Interviewer: Let's begin with the molecules. The target is an ArsR family transcriptional regulator from Microbacterium, and the binder is a 76-residue minibinder.
Target sequence: MSAHEDKDESDDLVFKALASATRRRILDILKAESCSTGRLCEQFPDLDRTTVLQHLRVLERAELVTGRRVGRERRLALAPLPIKRIHDRWIGEYARAAVELLDSL
Starting binder sequence: SALPRRIPGMMTDMLARLREGVRQGKLAQAVEELRPSRDYLARVAKANEDDAQVMLLVGGFHSIYDAFKDYVDRHQ

Modelled complex:
């Protein structure tokens, strides 16, 4: 499997992960502050724990969320690099050109 | 959908128009002429909020447009 095909497959996982309002809300929460799985579930009182865990699994598979053990709990954190990679691939050239033009003013 | 292929072309066209506006001393006019494109993409985003690729591309367009609009507003 070529490196280009691996990158496309990874990007597909990220776009799939971002295509849910619930998962975007999870990312917003973790952007503001890392938290335990339990505290994250408390932010979604209309969803059962199993549903939140399924969302987390999708986010972790896309490498948008990481977890590590801290004492007896698992702490979750936003991993923003996949989002930056997609931005750089799809937007980056236009953003750089715009900044260069603005700087010339 | 065809939207992910169309929006990059709109960004290329926007930058070309902004560059020309700068060269002619008519940046404010160029920004005003791009407003319909910005408004169209806002409607596209509202209709496609569960399509992350479309939302990313619309966000890219809007962020560039808004930066130039802000510059024009500060420099009347």
């Amino acid at each position: 499997m070529s490196a280009h095909e691996d990158k496309d497959e990874s990007d597909d996982l990220v776009f799939k992960a971002l295509a849910s309002a619930t998962r975007r809300r999870i990312l917003d929460i973790l952007k503001a502050e890392s938290c335990s799985t339990g505290r994250l579930c408390e932010q979604f009182p209309d969803l059962d724990r199993t549903t939140v865990l399924q969302h987390l699994r999708v986010l972790e598979r896309a490498e948008l969320v990481t977890g590590r053990r801290v004492g007896r709990e698992r702490r979750l954190a936003l991993a923003p690099l996949p989002i930056k990679r997609i931005h750089d691939r799809w937007i980056g050239e236009y953003a750089r050109a715009a900044v260069e033009l603005l700087d010339s003013l | 959908s065809a939207l992910p292929r169309r929006i990059p072309g709109m960004m290329t066209d926007m930058l070309a128009r902004l560059r020309e506006g700068v060269r002619q001393g008519k940046l404010a006019q160029a920004v005003e002429e791009l407003r319909p494109s910005r408004d169209y993409l806002a409607r596209v985003a509202k209709a496609n909020e569960d399509d992350a690729q479309v939302m990313l591309l619309v966000g890219g367009f809007h962020s560039i447009y808004d930066a130039f609009k802000d510059y024009v507003d500060r420099h009347q």
How does the starting design sit?

Designer: Two binder helices share the work. On helix 1, M11, L15, R19 and V22 lie along the target's I91, Y94, A97, A98, L101 and L105. On helix 3, A52 and Q53 meet F15, L56 covers I86, W90 and I91, and I64, F68 and Y71 continue down to L105. In the loop before helix 3, E49 makes a backbone hydrogen bond to the target's R24, and D50 forms a salt bridge with that same arginine. So the surface is mostly greasy, with charge at one edge. Everything here, poses and changes in binding alike, is a model's prediction; none of it has been observed in an experiment.

Interviewer: The first candidate carries two mutations on helix 3, Q53R and M55L. Q53 rests on F15, while M55 has no steady target contact. What happens?

Designer: The pair is computed to be favorable, and it becomes the running best. R53 keeps F15 and adds W90, and L55 lightly touches R24. The salt bridge from D50 to R24 disappears, yet the balance is still positive. Arginine's longer side chain may explain the added reach, but the two mutations came together, so neither can claim the gain.

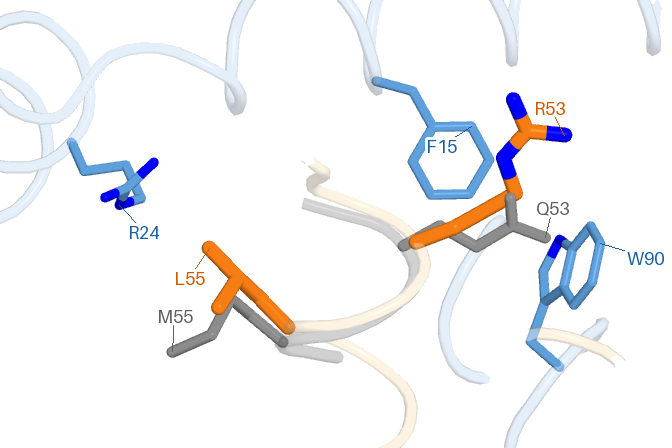
Q53R and M55L, with old side chains in gray and new ones in orange, near the target's F15, R24 and W90 in blue. Each close-up shows one of several predicted models, with close polar atoms joined by dashes; the description keeps to bonds found in a majority of the models.

Interviewer: Next, L55Q and L56W. L56 is in the middle of helix 3, against F15, I86, W90 and I91.

Designer: This candidate scores far below the running best in the predictions, so it is dropped. W56 holds I86 and I91 and picks up I83 and H87, but loses F15 and W90. Q55 gives up the light touch on R24, while the neighboring L57 gains W90. Tryptophan's bulk probably fits poorly where leucine sat, though Q55 may share the blame.

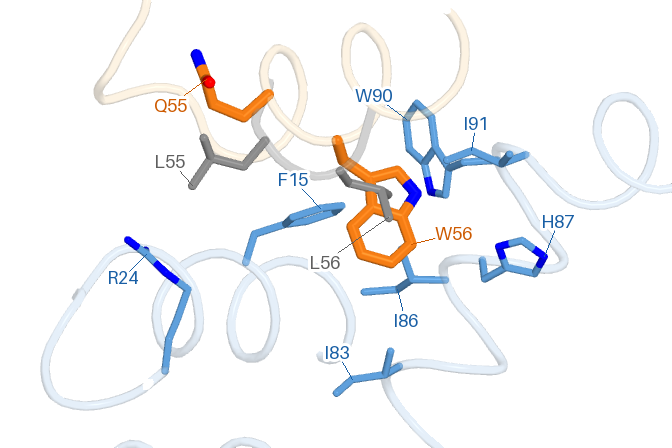
L55Q and L56W near the target's F15, R24, I83, I86, H87, W90 and I91.

Interviewer: Then three mutations at once: L15M and L18W on helix 1, and I64L on helix 3. L15 covers Y94, A97 and A98, L18 grazes L101, and I64 meets Y94 and A98.

Designer: Together they are computed to be unfavorable, and the running best stands. M15 trades Y94 for L101, W18 still only grazes L101, and L64 keeps Y94 but loses A98. A new backbone hydrogen bond from P8 to Y94 doesn't make up the difference. Lost packing on Y94 and A98 is a plausible reason, but the candidate can't say which mutation matters most.

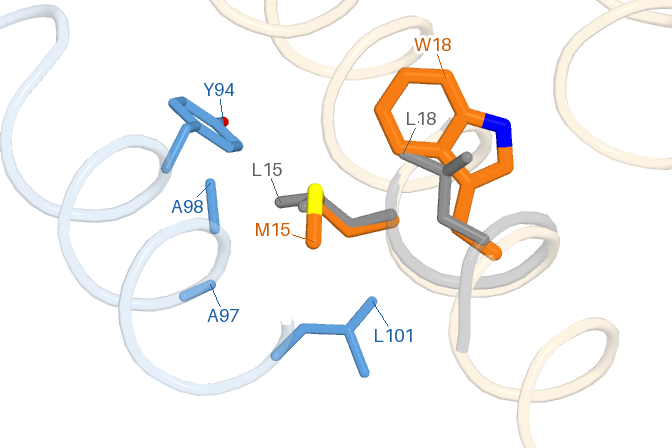
L15M and L18W on helix 1, near the target's Y94, A97, A98 and L101.

Interviewer: Now a single mutation, L57V. L57 sits on helix 3 and lightly touches W90 and I91.

Designer: It scores below the running best in the predictions and isn't kept. V57 retains only the light touch on I91. Valine is shorter than leucine, which probably accounts for the lost reach to W90.

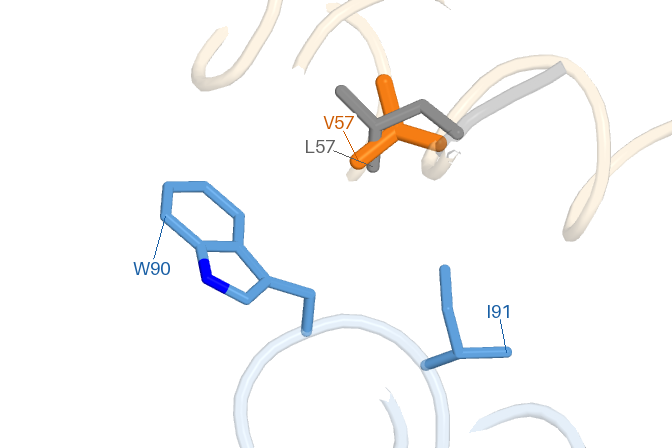
L57V beside the target's W90 and I91.

Interviewer: What about L55V, which changes only the leucine near R24?

Designer: Also computed to be unfavorable, so L55 stays. V55 has no steady contact with the target, and although L57 now packs against W90, that doesn't rescue the candidate. The smaller side chain likely falls short of R24.

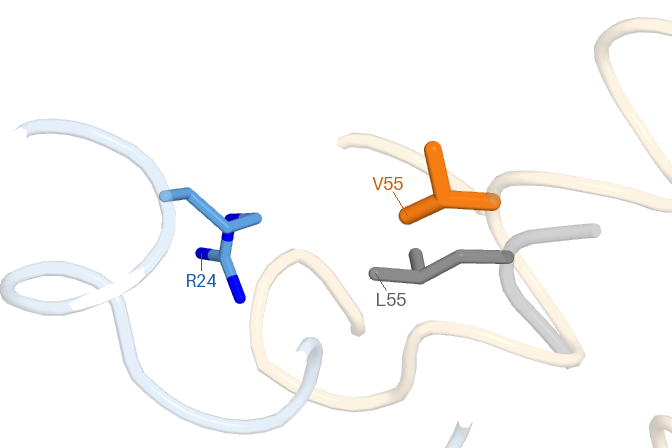
L55V near the target's R24.

Interviewer: S63E puts a negative charge on helix 3, at a position with no steady target contact.

Designer: No real difference is predicted, and the running best is unchanged. E63 just brushes the target's H87. A contact that slight would be expected to count for little.

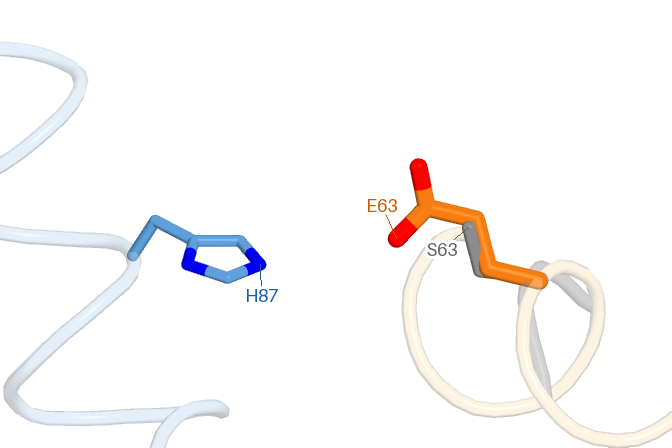
S63E near the target's H87.

Interviewer: Back to L56, this time cut down to alanine: L56A. The leucine covers F15, I86, W90 and I91.

Designer: The candidate is computed to be strongly unfavorable and is rejected. The model doesn't settle on a trustworthy pose, so there are no new contacts to interpret. Since this is the only mutation, the loss belongs to position 56; alanine is probably too small to replace leucine's greasy surface.

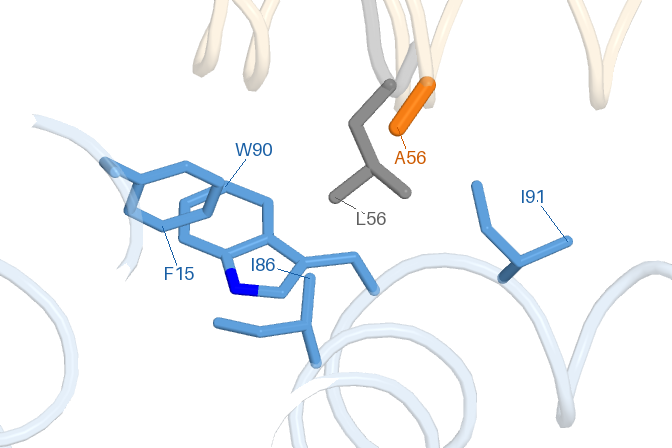
L56A near the target's F15, I86, W90 and I91.

Interviewer: At the far end of helix 3, Y71 packs against L102 and L105. The mutation is Y71H.

Designer: It scores level with the running best, which stays as it is. H71 packs against the same two leucines. Both side chains are aromatic rings, and that may be enough here.

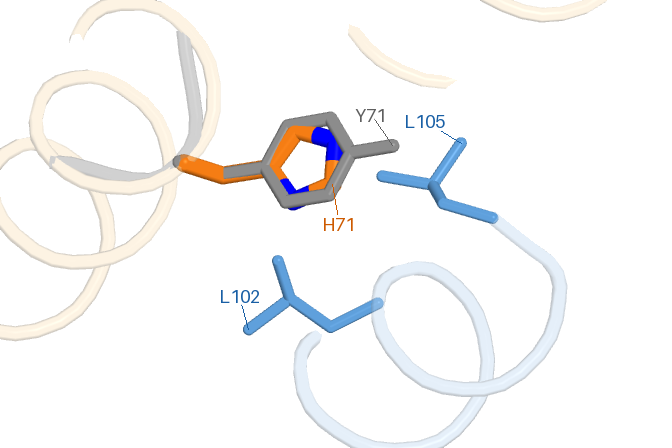
Y71H near the target's L102 and L105.

Interviewer: D50E keeps the charge but lengthens the side chain. In the running best, D50 lightly touches the target's A19.

Designer: Again the prediction shows no meaningful change, and D50 remains. E50 has the same light touch on A19, and no salt bridge to R24 returns. With charge and contact both preserved, a flat result is unsurprising.

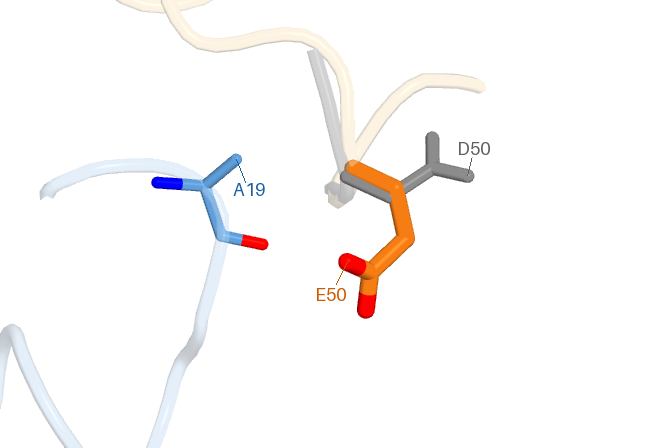
D50E beside the target's A19.

Interviewer: A52S now, at the start of helix 3. A52 packs against F15 and L18.

Designer: This one is computed to be favorable, and S52 enters the running best. Its side chain forms a hydrogen bond to the backbone of F15, and its packing extends from F15 and L18 to A19. Serine is barely larger than alanine but adds a polar group, which likely explains the gain.

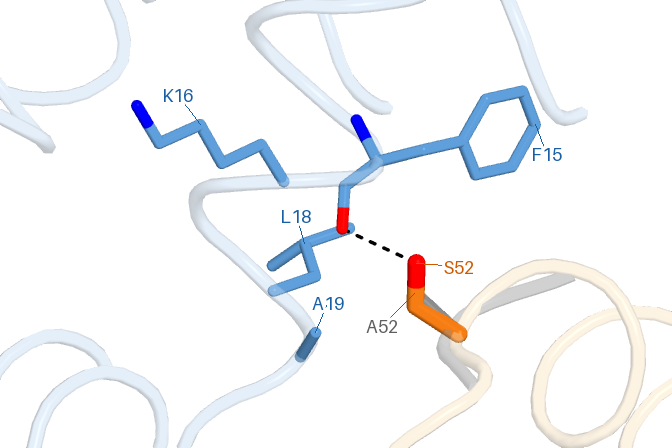
A52S near the target's F15, K16, L18 and A19.

Interviewer: And S52V, which swaps that serine for a greasy, branched side chain?

Designer: It falls far below the running best in the predictions, so the serine stays. V52 still packs against F15, L18 and A19, but the hydrogen bond to F15 is gone, and L56 loses its own contact with F15. Valine can't make a side-chain hydrogen bond, which probably contributes to the drop.

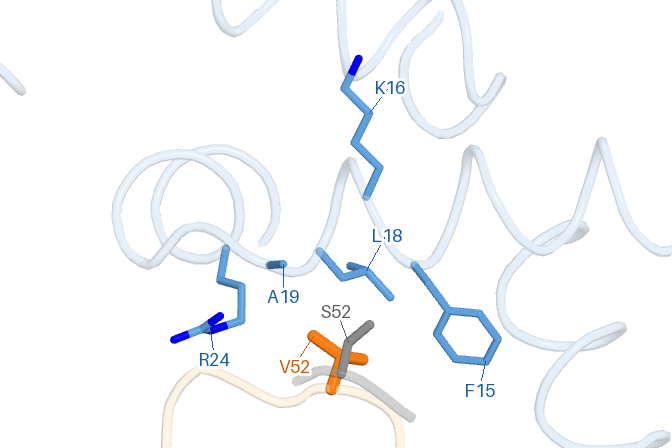
S52V near the target's F15, K16, L18, A19 and R24.

Interviewer: Three more on helix 3: R53L, I64T and F68Y. How do they start out, and how does the candidate fare?

Designer: It is computed to be strongly unfavorable and is not carried forward. In the running best, R53 forms a salt bridge with D12 and packs against F15. L53 loses the salt bridge, though it reaches W90. T64 keeps A98 but drops Y94. Y68 retains F68's packing on A98, L101 and L102 and adds hydrogen bonds to the backbone of A98 and L102. Nearby, S52 gains a hydrogen bond to the backbone of L18 but no longer packs on A19, and W90 passes from L56 to L57. The missing charge pair may weigh heavily, but three mutations together can't prove it.

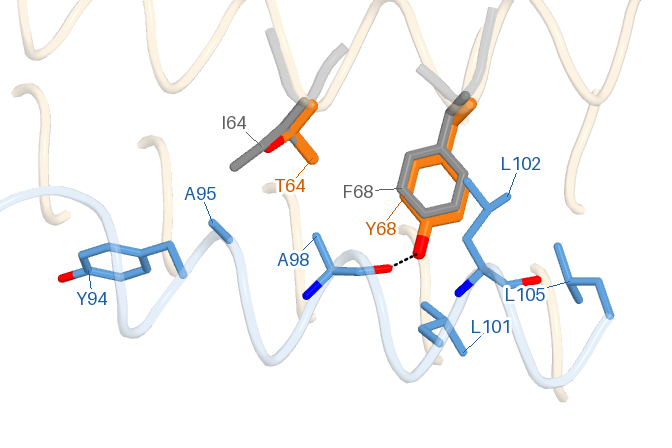
I64T and F68Y near the target's Y94, A95, A98, L101, L102 and L105.

Interviewer: Position 52 once more: S52D, polar but negatively charged.

Designer: Far below the running best, according to the predictions, and S52 is retained. D52 packs against F15 and L18 only; the hydrogen bond to F15 and the contact with A19 both vanish, and L56 again loses F15. Being polar isn't sufficient here, perhaps because aspartate is larger and charged.

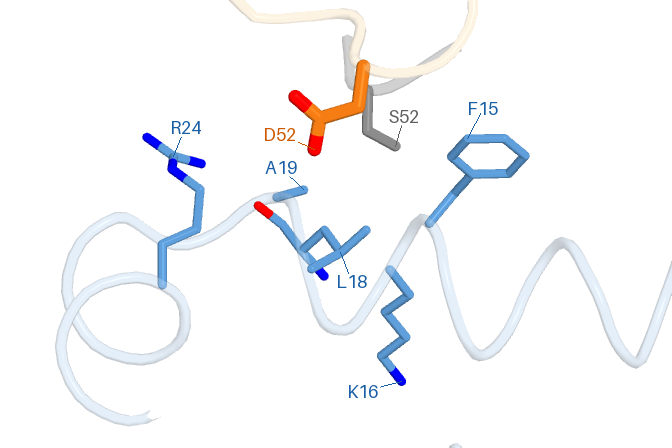
S52D near the target's F15, K16, L18, A19 and R24.

Interviewer: Then L57W, a large aromatic in place of the leucine that lightly touches W90 and I91.

Designer: The mutation is computed to be favorable, and W57 joins the running best. Those light touches become firm packing on W90 and I91, and Y94 is added. A broad aromatic surface probably suits this patch, which has two aromatic residues of its own.

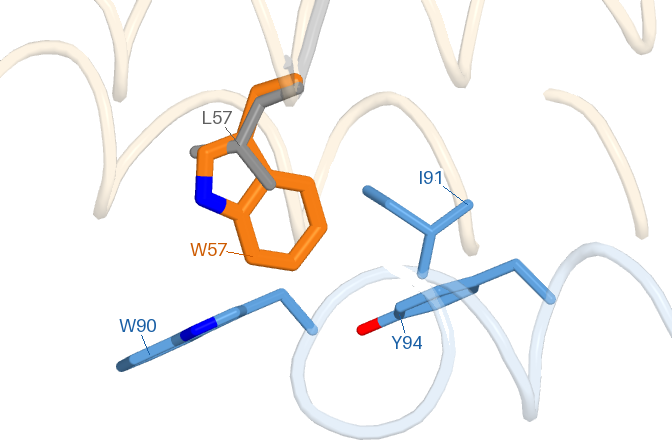
L57W near the target's W90, I91 and Y94.

Interviewer: G60N gives helix 3 a side chain where it had none. G60 lightly touches I91.

Designer: The predicted loss is large, and the glycine stays. N60 actually packs more firmly on I91, but L56 loses W90. The added side chain may crowd this spot, so one better contact comes at the cost of another.

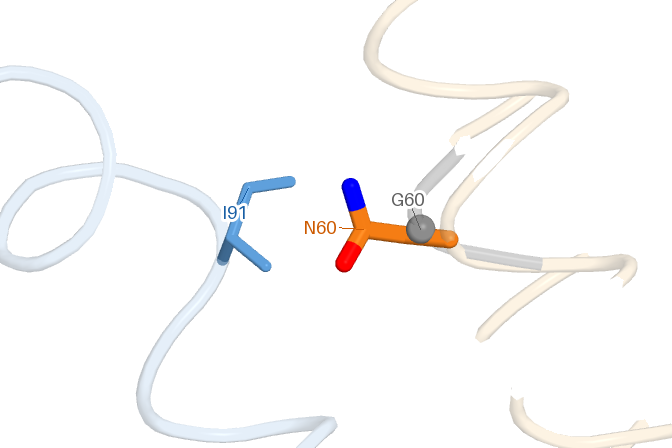
G60N near the target's I91.

Interviewer: A triple on helix 3: R53W, L56T and W57E. That touches the salt bridge to D12, the leucine on F15, W90 and I91, and the tryptophan on W90, I91 and Y94.

Designer: It scores far below the running best and is discarded. No believable pose comes out, so the new contacts can't be read. The mutations remove a positive charge and two large greasy side chains, which plausibly hurts, but their shares can't be separated.

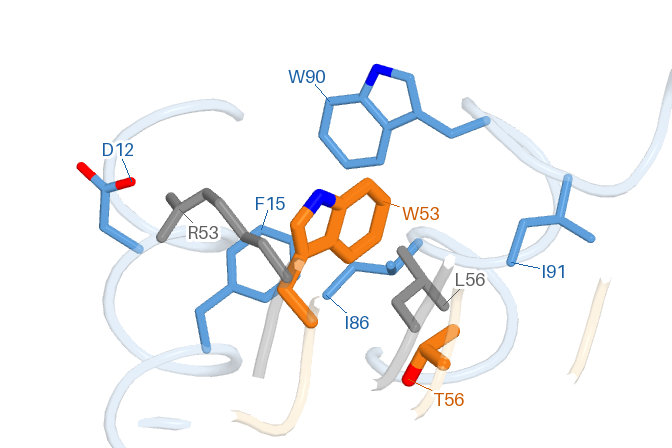
R53W and L56T near the target's D12, F15, I86, W90 and I91.

Interviewer: P8Q and R19I on helix 1, with E49D in the loop. P8 lightly touches Y94, R19 packs against L101, and E49 makes its backbone hydrogen bond to R24.

Designer: As a set they are computed to be favorable, and all three are carried forward. Q8 gains a hydrogen bond to Y94, I19 still packs on L101, and D49 keeps the backbone hydrogen bond to R24. The new hydrogen bond is the clearest difference, and glutamine's polar side chain may help there, but no mutation was tested by itself.

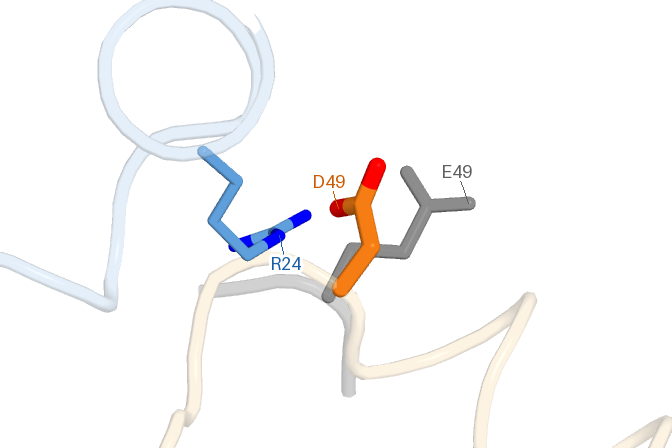
E49D in the loop near the target's R24.

Interviewer: And S52G, L56R and Y71S together? They affect the serine bound to F15's backbone, the central leucine, and the tyrosine on L102 and L105.

Designer: The candidate is computed to be strongly unfavorable, and the running best stands. Once more there is no reliable pose to read. Losing the serine's polar group and two greasy surfaces fits the drop, though the blame can't be divided.

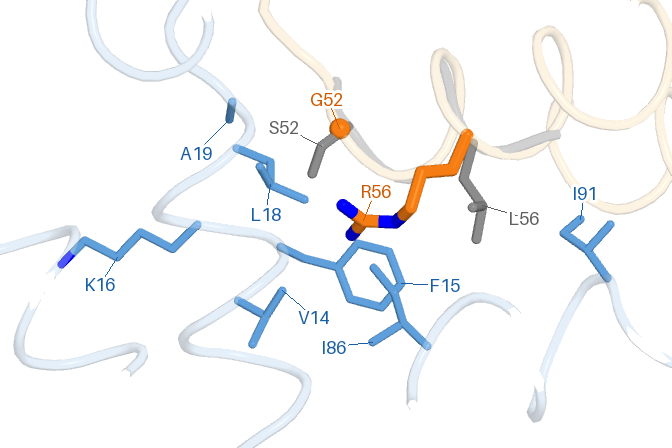
S52G and L56R laid onto the earlier design's pose, near the target's V14, F15, K16, L18, A19, I86 and I91.

Interviewer: Those are all the candidates. Which design comes out on top?

Designer: The one carrying P8Q, R19I, E49D, Q53R, M55L, A52S and L57W. It scores far above the starting design in the predictions.
Final binder sequence: SALPRRIQGMMTDMLARLIEGVRQGKLAQAVEELRPSRDYLARVAKANDDDSRVLLWVGGFHSIYDAFKDYVDRHQ

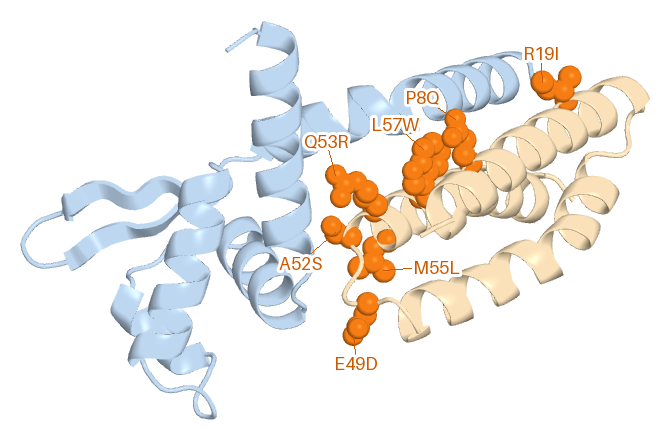
The whole final complex, with the target in pale blue, the binder in pale orange, and side chains that differ from the start as orange spheres.

Interviewer: So what does this target want from a binder?

Designer: The predictions favor a greasy stripe with a few well-placed polar contacts. Position 56 needs leucine: alanine alone is strongly unfavorable, and tryptophan, threonine and arginine all appear in failing combinations. Position 57 rewards size, with tryptophan above leucine and leucine above valine.

Position 52 is the most exacting. Serine beats alanine, while valine and aspartate each cost a great deal, so it wants something small that can hydrogen-bond to F15's backbone. Keep glycine at 60, and prefer leucine to valine at 55.

Other lessons are softer. Arginine at 53 pairs with D12 and lies on F15, and the candidates that replace it do badly, but always alongside other mutations. The same caution covers L15, I64 and F68, which line Y94, A98 and the leucines beyond, and the helpful set at 8, 19 and 49. M11 and V22 also pack there, but were never varied.

Some positions are tolerant: histidine matches tyrosine at 71, glutamate matches aspartate at 50, and S63E changes nothing noticeable. What to avoid is trimming or crowding the center of helix 3, and judging a mutation by its own new contact alone. N60 gains I91, yet the candidate is predicted to be much worse.